# Substitutions in a minibinder against a bacterial N-acetyltransferase domain-containing protein

The target is a bacterial N-acetyltransferase domain-containing protein.

Target sequence: MTVYTAIHETPSVEVYRMLRVDSGLSAKSETAAARGLANTLFAVQILGDGAPIGMGRVIGDDGCFYQVVDIAVLPGHRGRGLGKRIMQDISAYLRDHAPETAYVSLIADGEARHLYAQYGFELTAPASVGMAFER

Starting binder sequence: DEDEEQRRKAFEKFKAAALSVINDQSGTDEAKQGKKDLKKAEKMLGKDLDETAKLVMSAYENLPKVATPENKKILEKAYAELIVPLQF

Here is the predicted structure of the unmutated complex.
């Protein structure tokens, strides 16, 4: 039986890049990860028997705007409530640190929207919609 | 254990909602496919979480298309409660 622990520590670039790709998210270059992780407001990692197998991050300007990003659990560790554990820690951080007038958002992929709804995230449509910059 | 019990309980709620649609709409292709998916998903529950999730997602792709508005809402709620413990 795998022993899971949560730590509140930004992953290394190597761990971050592995977790993104192996969980099915798009890759980030080494340069992008190094720059982006340095600007993390809050991070959680899930360790399975001491090895990183899941993560979540909060980024933003630390006042007005926050975004939840990088919610990931490796496939072999899914279905064990680890996504909820990540969201519990992120929600606690936001409750304790985000000012009352802050706007906190995320972009939900597929069925993950059902997880996020349990932690107070709602669709912004029709009042607003997400827009992505074309690369 | 508690994770397996949570998934089992959520699955039984989804199954009940899905069977209401299946039985009400038994002549449709959507109900026939949903019934097949539901049976396979039940067999895979506790054996293969990824396959169970895929089958539940397939049933949920089809059954709401033929459900009454009331049964669609019930099925949607049950689906959301099931897919989270299967995948997250």
């Amino acid at each position: 039986m795998t022993v899971y622990t949560a730590i509140h520590e930004t992953p290394s670039v190597e761990v971050y890049r592995m977790l993104r790709v192996d969980s099915g998210l798009s890759a980030k270059s080494e340069t992008a990860a190094a720059r982006g992780l340095a600007n993390t407001l809050f991070a959680v990692q899930i360790l399975g028997d001491g090895a990183p197998i899941g993560m979540g991050r909060v980024i933003g300007d630390d006042g007005c705007f926050y975004q939840v990003v990088d919610i990931a659990v490796l496939p072999g560790h899914r279905g064990r409530g680890l996504g909820k554990r990540i969201m519990q820690d992120i929600s606690a951080y936001l409750r304790d640190h985000a000012p009352e007038t802050a706007y906190v958002s995320l972009i939900a992929d597929g069925e993950a929207r059902h997880l996020y709804a349990q932690y107070g995230f709602e669709l912004t449509a029709p009042a607003s919609v997400g827009m992505a910059f074309e690369r | 254990d508690e994770d397996e019990e949570q998934r089992r309980k959520a699955f039984e709620k989804f199954k009940a909602a899905a069977l209401s649609v299946i039985n009400d709409q038994s002549g449709t292709d959507e109900a026939k496919q949903g019934k097949k998916d539901l049976k396979k998903a039940e067999k895979m529950l506790g054996k293969d979480l990824d396959e169970t999730a895929k089958l539940v997602m397939s049933a949920y792709e089809n059954l709401p298309k033929v459900a009454t508005p009331e049964n669609k809402k019930i099925l949607e709620k049950a689906y959301a409660e099931l897919i989270v413990p299967l995948q997250f």

All structures are computer models, and every effect on binding is predicted from them rather than measured.

## Round 1: P85D

Binder P85, in helix 4, only grazes target G79. With aspartate here, the modelled interface improves greatly, and this design becomes the reference. D85 forms a salt bridge with target K84, a charge pairing that probably explains the gain.

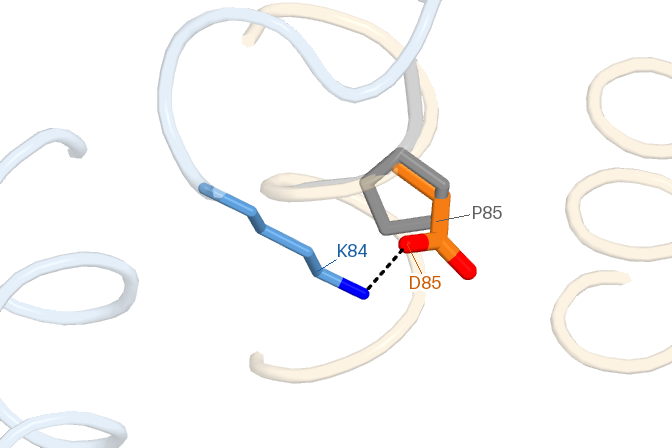
P85D beside target K84, with the old side chain gray, the new one orange and target residues blue. In every panel, a dashed line is a polar contact in that particular model; the text goes by what most predictions agree on, which may be fewer bonds.

## Round 2: V84K

Binder V84, in helix 4, rests against target K84, H114 and L115. Lysine makes the modelled interface deteriorate sharply, and no reliable pose emerges. A long, positive side chain probably fits poorly beside a leucine and another lysine.

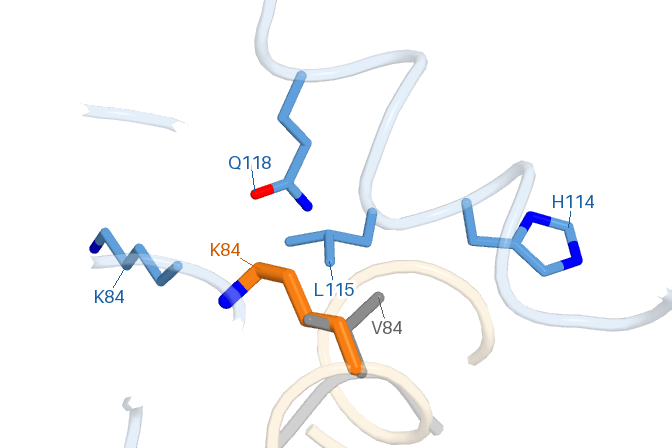
V84K with target K84, H114, L115 and Q118.

## Round 3: V84Y

Tyrosine replaces the same valine between target K84, H114 and L115. The modelled interface again deteriorates severely, leaving the binder's placement uncertain. Since tyrosine is uncharged, bulk alone may be enough to disrupt this site.

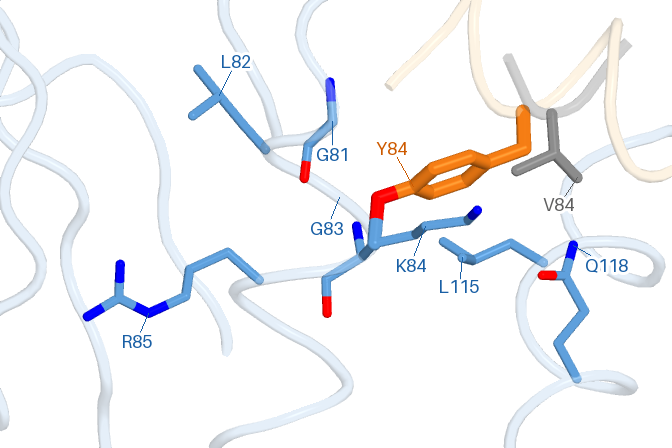
V84Y with target G81 to R85, L115 and Q118.

## Round 4: A80L

Binder A80, in helix 4, lies against target H114. Leucine brings a large deterioration, with no dependable model of the complex. The helix may approach H114 too closely to admit a bulky, branched side chain.

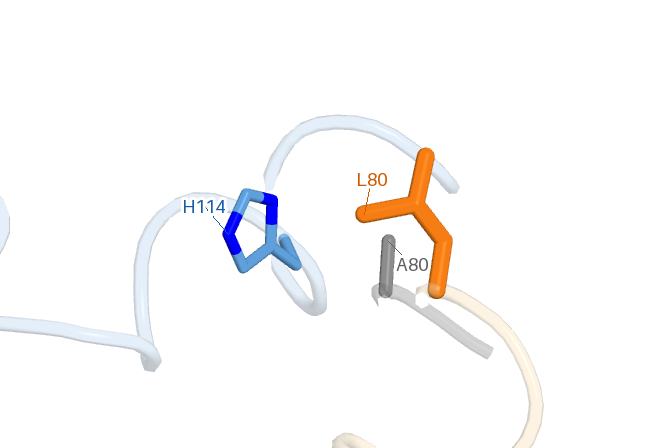
A80L beside target H114.

## Round 5: D3N + R7V + A80L

In binder helix 1, D3 touches target R80 and R7 hydrogen-bonds to the target G79 backbone; binder A80 meets target H114. The modelled interface deteriorates greatly and the pose is unresolved. A80L did this alone, so the other substitutions cannot be judged.

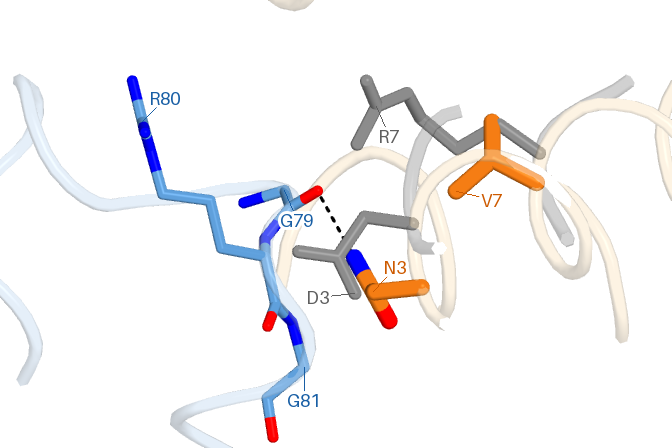
D3N and R7V with target G79, R80 and G81.

## Round 6: D3E

This substitution lengthens the acidic binder side chain next to target R80. The modelled interface is essentially unchanged, and the reference keeps D3. Glutamate preserves both the charge and the R80 contact, which likely makes the two interchangeable.

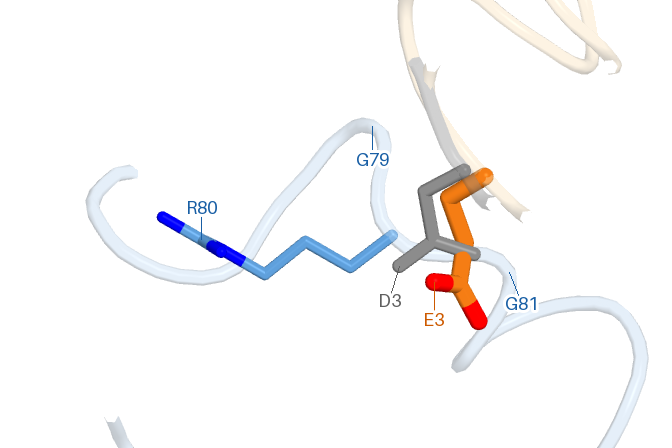
D3E with target G79, R80 and G81.

## Round 7: K9A + D85P + Q87L

Binder K9, in helix 1, has no stable target contact, D85 pairs with target K84, and Q87, in helix 4, skims target R78, G79 and E111. The modelled interface deteriorates markedly. L87 packs against target E111, but P85 loses the salt bridge, the likeliest cause given round 1.

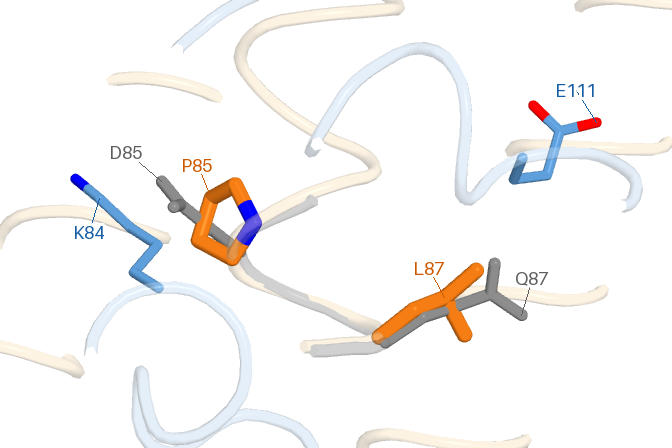
Q87L and D85P with target K84 and E111.

## Round 8: L86A

Binder L86, in helix 4, only brushes target G79. On shortening it, the modelled interface deteriorates greatly. A86 grazes target R78, and binder D85 and Q87 gain backbone hydrogen bonds with target G79 and R78, respectively. However, D85 loses its salt bridge, and binder F88 loses its backbone bond to target L82 and packing against target E111. Leucine may therefore help position the binder's C-terminal end.

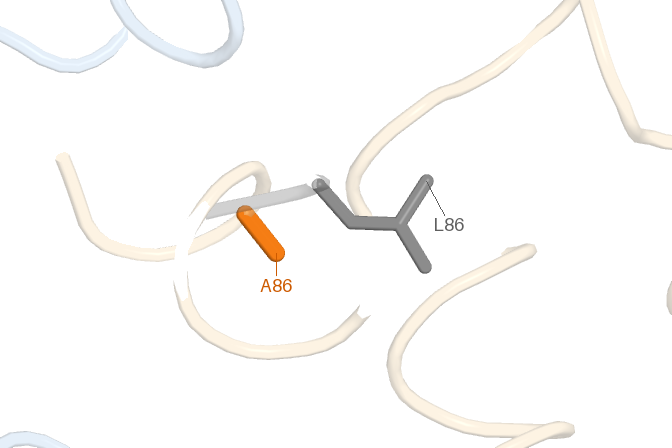
L86A, with no target residue near enough to be drawn.

## Round 9: Y79V

Binder Y79, in helix 4, packs against target E111 and hydrogen-bonds to it. The modelled interface deteriorates with valine. V79 makes no lasting target contact, and binder I83 loses touch with target H114. Valine presumably lacks both the reach and the hydroxyl to engage E111.

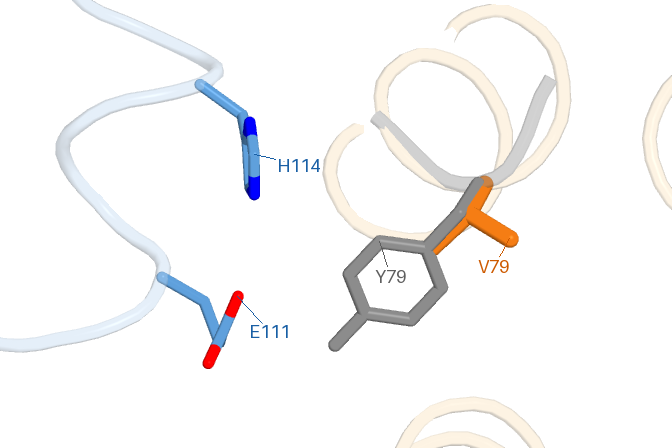
Y79V with target E111 and H114.

## Round 10: A80M

Methionine replaces the binder alanine facing target H114. The modelled interface deteriorates, though less than with leucine. M80 still contacts H114, suggesting that a flexible, unbranched chain partly adapts to a space better suited to alanine.

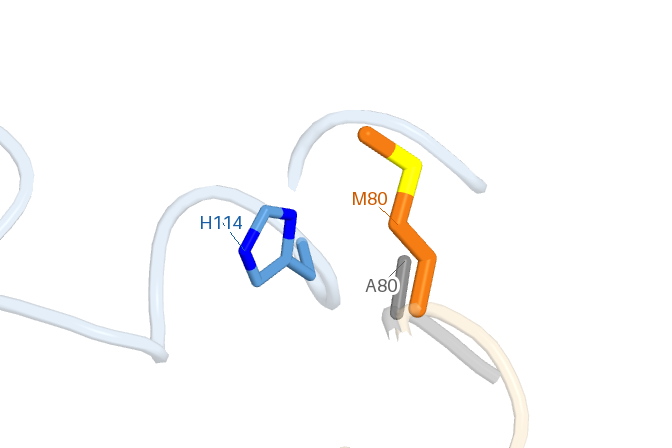
A80M beside target H114.

## Round 11: D3Y + D50A + Q87L

Binder D3 touches target R80, D50 in helix 3 has no persistent target partner, and Q87 skims target R78, G79 and E111. The modelled interface improves, and all three substitutions enter the reference. Y3 packs against R80 and hydrogen-bonds to its backbone, while L87 settles against E111. Either could contribute, but neither is isolated here.

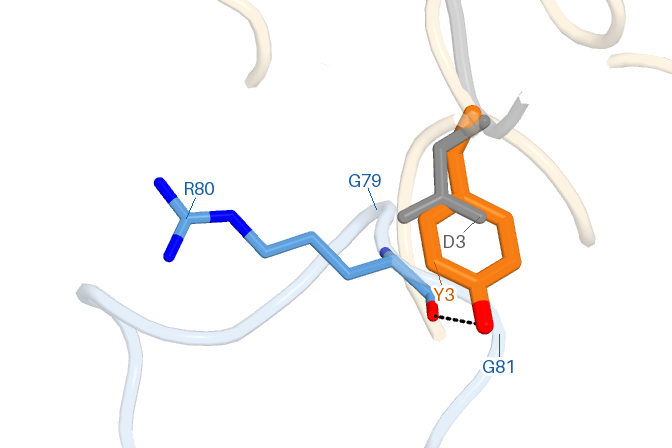
D3Y with target G79, R80 and G81.

## Round 12: Y3N + Q6D + R7E

In binder helix 1, Y3 and R7 bond to the backbones of target R80 and G79, while Q6 grazes target K84. Together the substitutions make the modelled interface deteriorate. N3 touches R80 and bonds to the G79 backbone, but E7 scarcely reaches G79 and D6 has no regular contact. Losing the aromatic ring or arginine's hydrogen bond may be responsible.

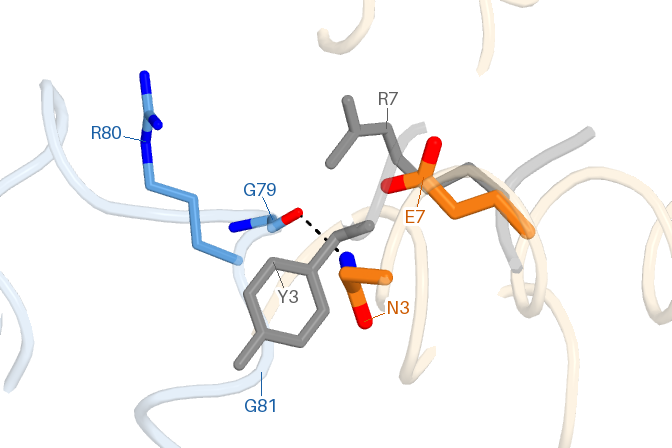
Y3N and R7E with target G79, R80 and G81.

## Round 13: Y3R

Arginine replaces the binder tyrosine that packs against target R80 and bonds to its backbone. The modelled interface deteriorates. R3 keeps the packing but loses the bond and brings positive charge near target K84. These costs apparently outweigh new contacts from binder V84 to target Q118 and binder F88 to target G81.

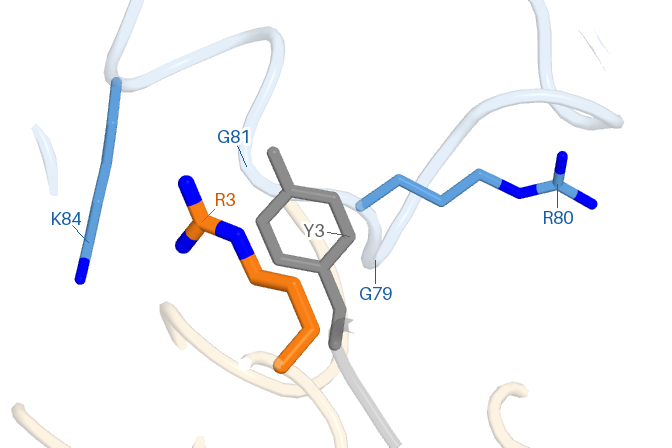
Y3R with target G79, R80, G81 and K84.

## Round 14: Q6E + S26A + K35L

Binder Q6 lightly touches target K84, whereas S26, in a loop, and K35, in helix 2, have no consistent target contact. The modelled interface improves, making this the reference. None of the new residues steadily engages the target. Binder Y3 gains a hydrogen bond to target K84, and binder F88 loses its backbone bond to target L82. These shifts do not clearly explain the gain.

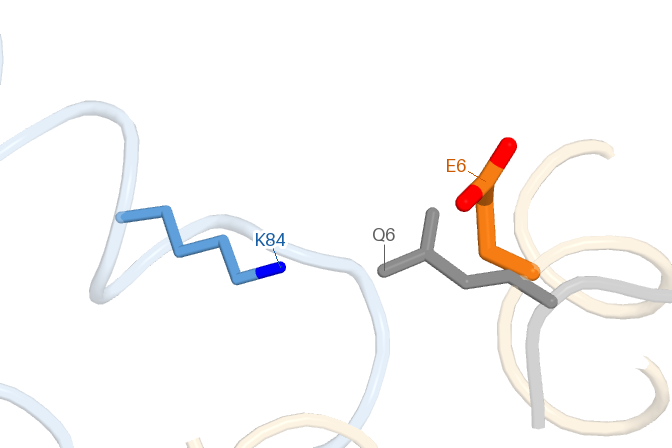
Q6E with target K84.

## Round 15: D1E + V84D + F88I

Binder D1, at the N-terminus, forms a salt bridge with target R80, and V84 sits against target K84, H114 and L115. The binder's terminal F88 packs against target E111, A112 and L115 and shares a backbone hydrogen bond with target G83. The modelled interface deteriorates severely, with no trustworthy pose. Burying a carboxylate and removing the aromatic ring are both plausible causes.

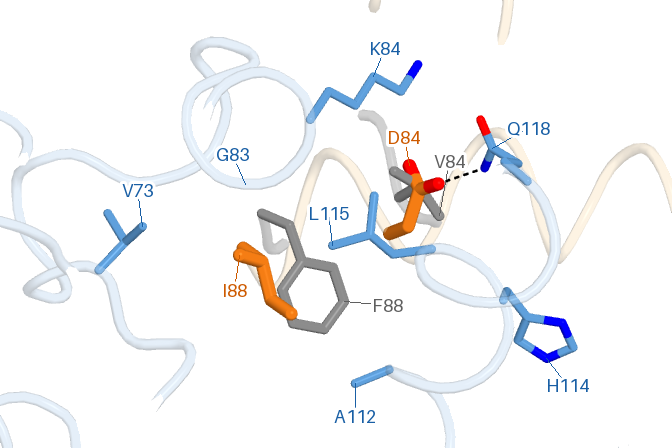
F88I and V84D with target V73, G83, K84, A112, H114, L115 and Q118.

## Round 16: R7T + V84A + D85N

Binder R7 bonds to target G79, V84 contacts target K84, H114 and L115, and D85 pairs with that same lysine. A large deterioration follows. T7 and the N85 backbone bond to G79, and binder F88 gains packing against target I71, V73 and G83. However, target K84 loses its packing, salt bridge and hydrogen bond with binder positions 84, 85 and 3, which together may explain the result.

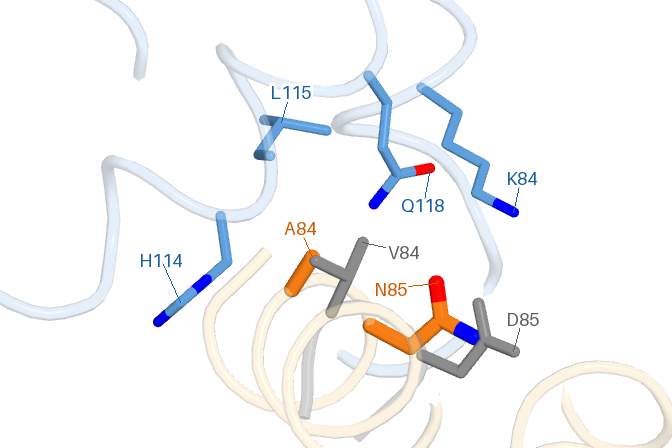
V84A and D85N with target K84, H114, L115 and Q118.

## Round 17: A80T + I83N + V84I

Binder A80, I83 and V84 all meet target H114 from helix 4, with I83 also touching target E111. The modelled interface deteriorates sharply. T80 retains H114 and I84 additionally reaches target Q118, but N83 trades its packing for a hydrogen bond to E111, which binder L87 no longer contacts. Lost nonpolar packing, crowding or both may be at work.

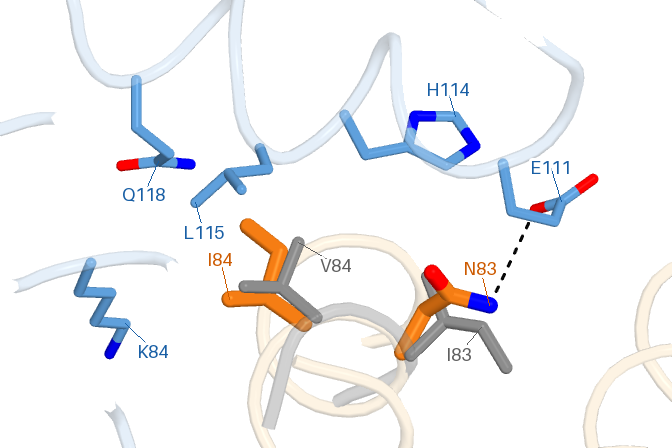
V84I and I83N with target K84, E111, H114, L115 and Q118.

## Round 18: Y3Q + L86Y + F88I

Binder Y3 lies along target G79 to G81 and bonds to target K84, L86 brushes target G79, and F88 packs against target E111, A112 and L115. The modelled interface deteriorates greatly, and the binder cannot be placed reliably. F88I, shared with round 15, is a suspect but is not tested alone.

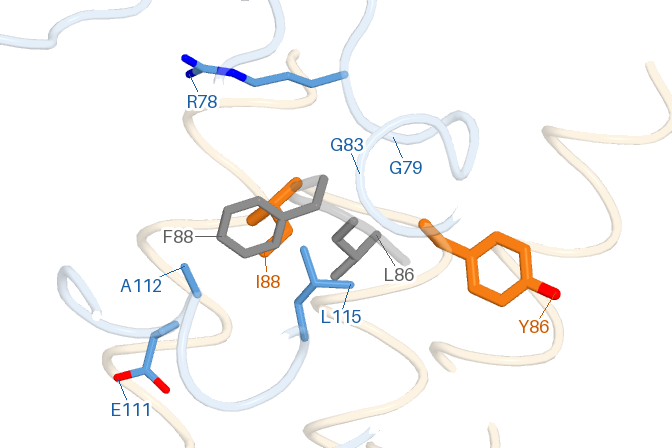
F88I and L86Y with target R78, G79, G83, E111, A112 and L115.

## Round 19: R7N + D85P + L87M

Binder R7, D85 and L87 engage target G79, K84 and E111, respectively. The modelled interface deteriorates markedly. N7 keeps the G79 bond, and M87 retains E111 while adding a backbone hydrogen bond with target R78. Target K84 loses both its salt bridge and its bond to binder Y3; round 1 points to D85P as the probable cause.

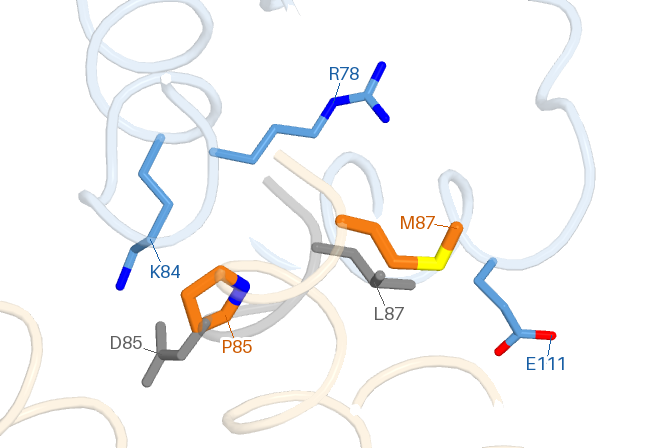
L87M and D85P with target R78, K84 and E111.

## Final design: D3Y + Q6E + S26A + K35L + D50A + P85D + Q87L

The best design is the reference from round 14, whose interface is modelled with confidence and improves greatly on the start.

Final sequence: DEYEEERRKAFEKFKAAALSVINDQAGTDEAKQGLKDLKKAEKMLGKDLAETAKLVMSAYENLPKVATPENKKILEKAYAELIVDLLF

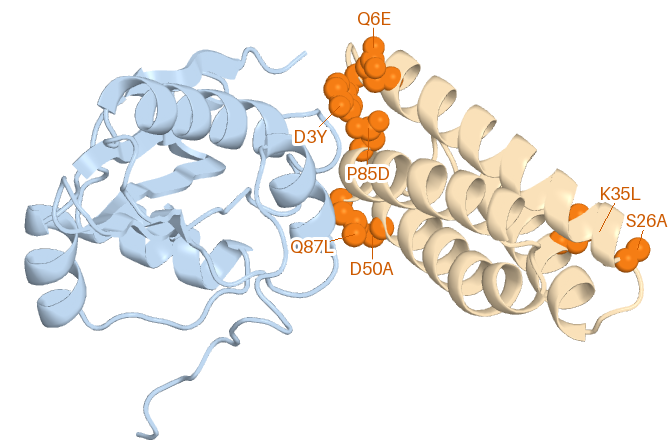
The final complex, with the target pale blue, the binder pale orange and side chains that differ from the start as orange spheres.

The predictions favor an interface carried mainly by binder helix 4, with aspartate at 85 pairing with target K84. Along target E111, H114 and L115, they favor closely fitting nonpolar binder residues: small alanine at 80, valine at 84 and, on evidence from combined substitutions only, isoleucine at 83, leucine at 87 and phenylalanine at 88. Binder Y79 supplies a hydrogen bond to target E111, and binder L86 matters despite little direct contact. In helix 1, tyrosine at 3 and a hydrogen-bond donor such as arginine at 7 appear to suit the target's G79 to G81 loop.

The predictions disfavor added bulk at binder position 80, large or charged residues at 84, shortening 79 or 86, positive charge at 3, and giving up the salt bridge at 85.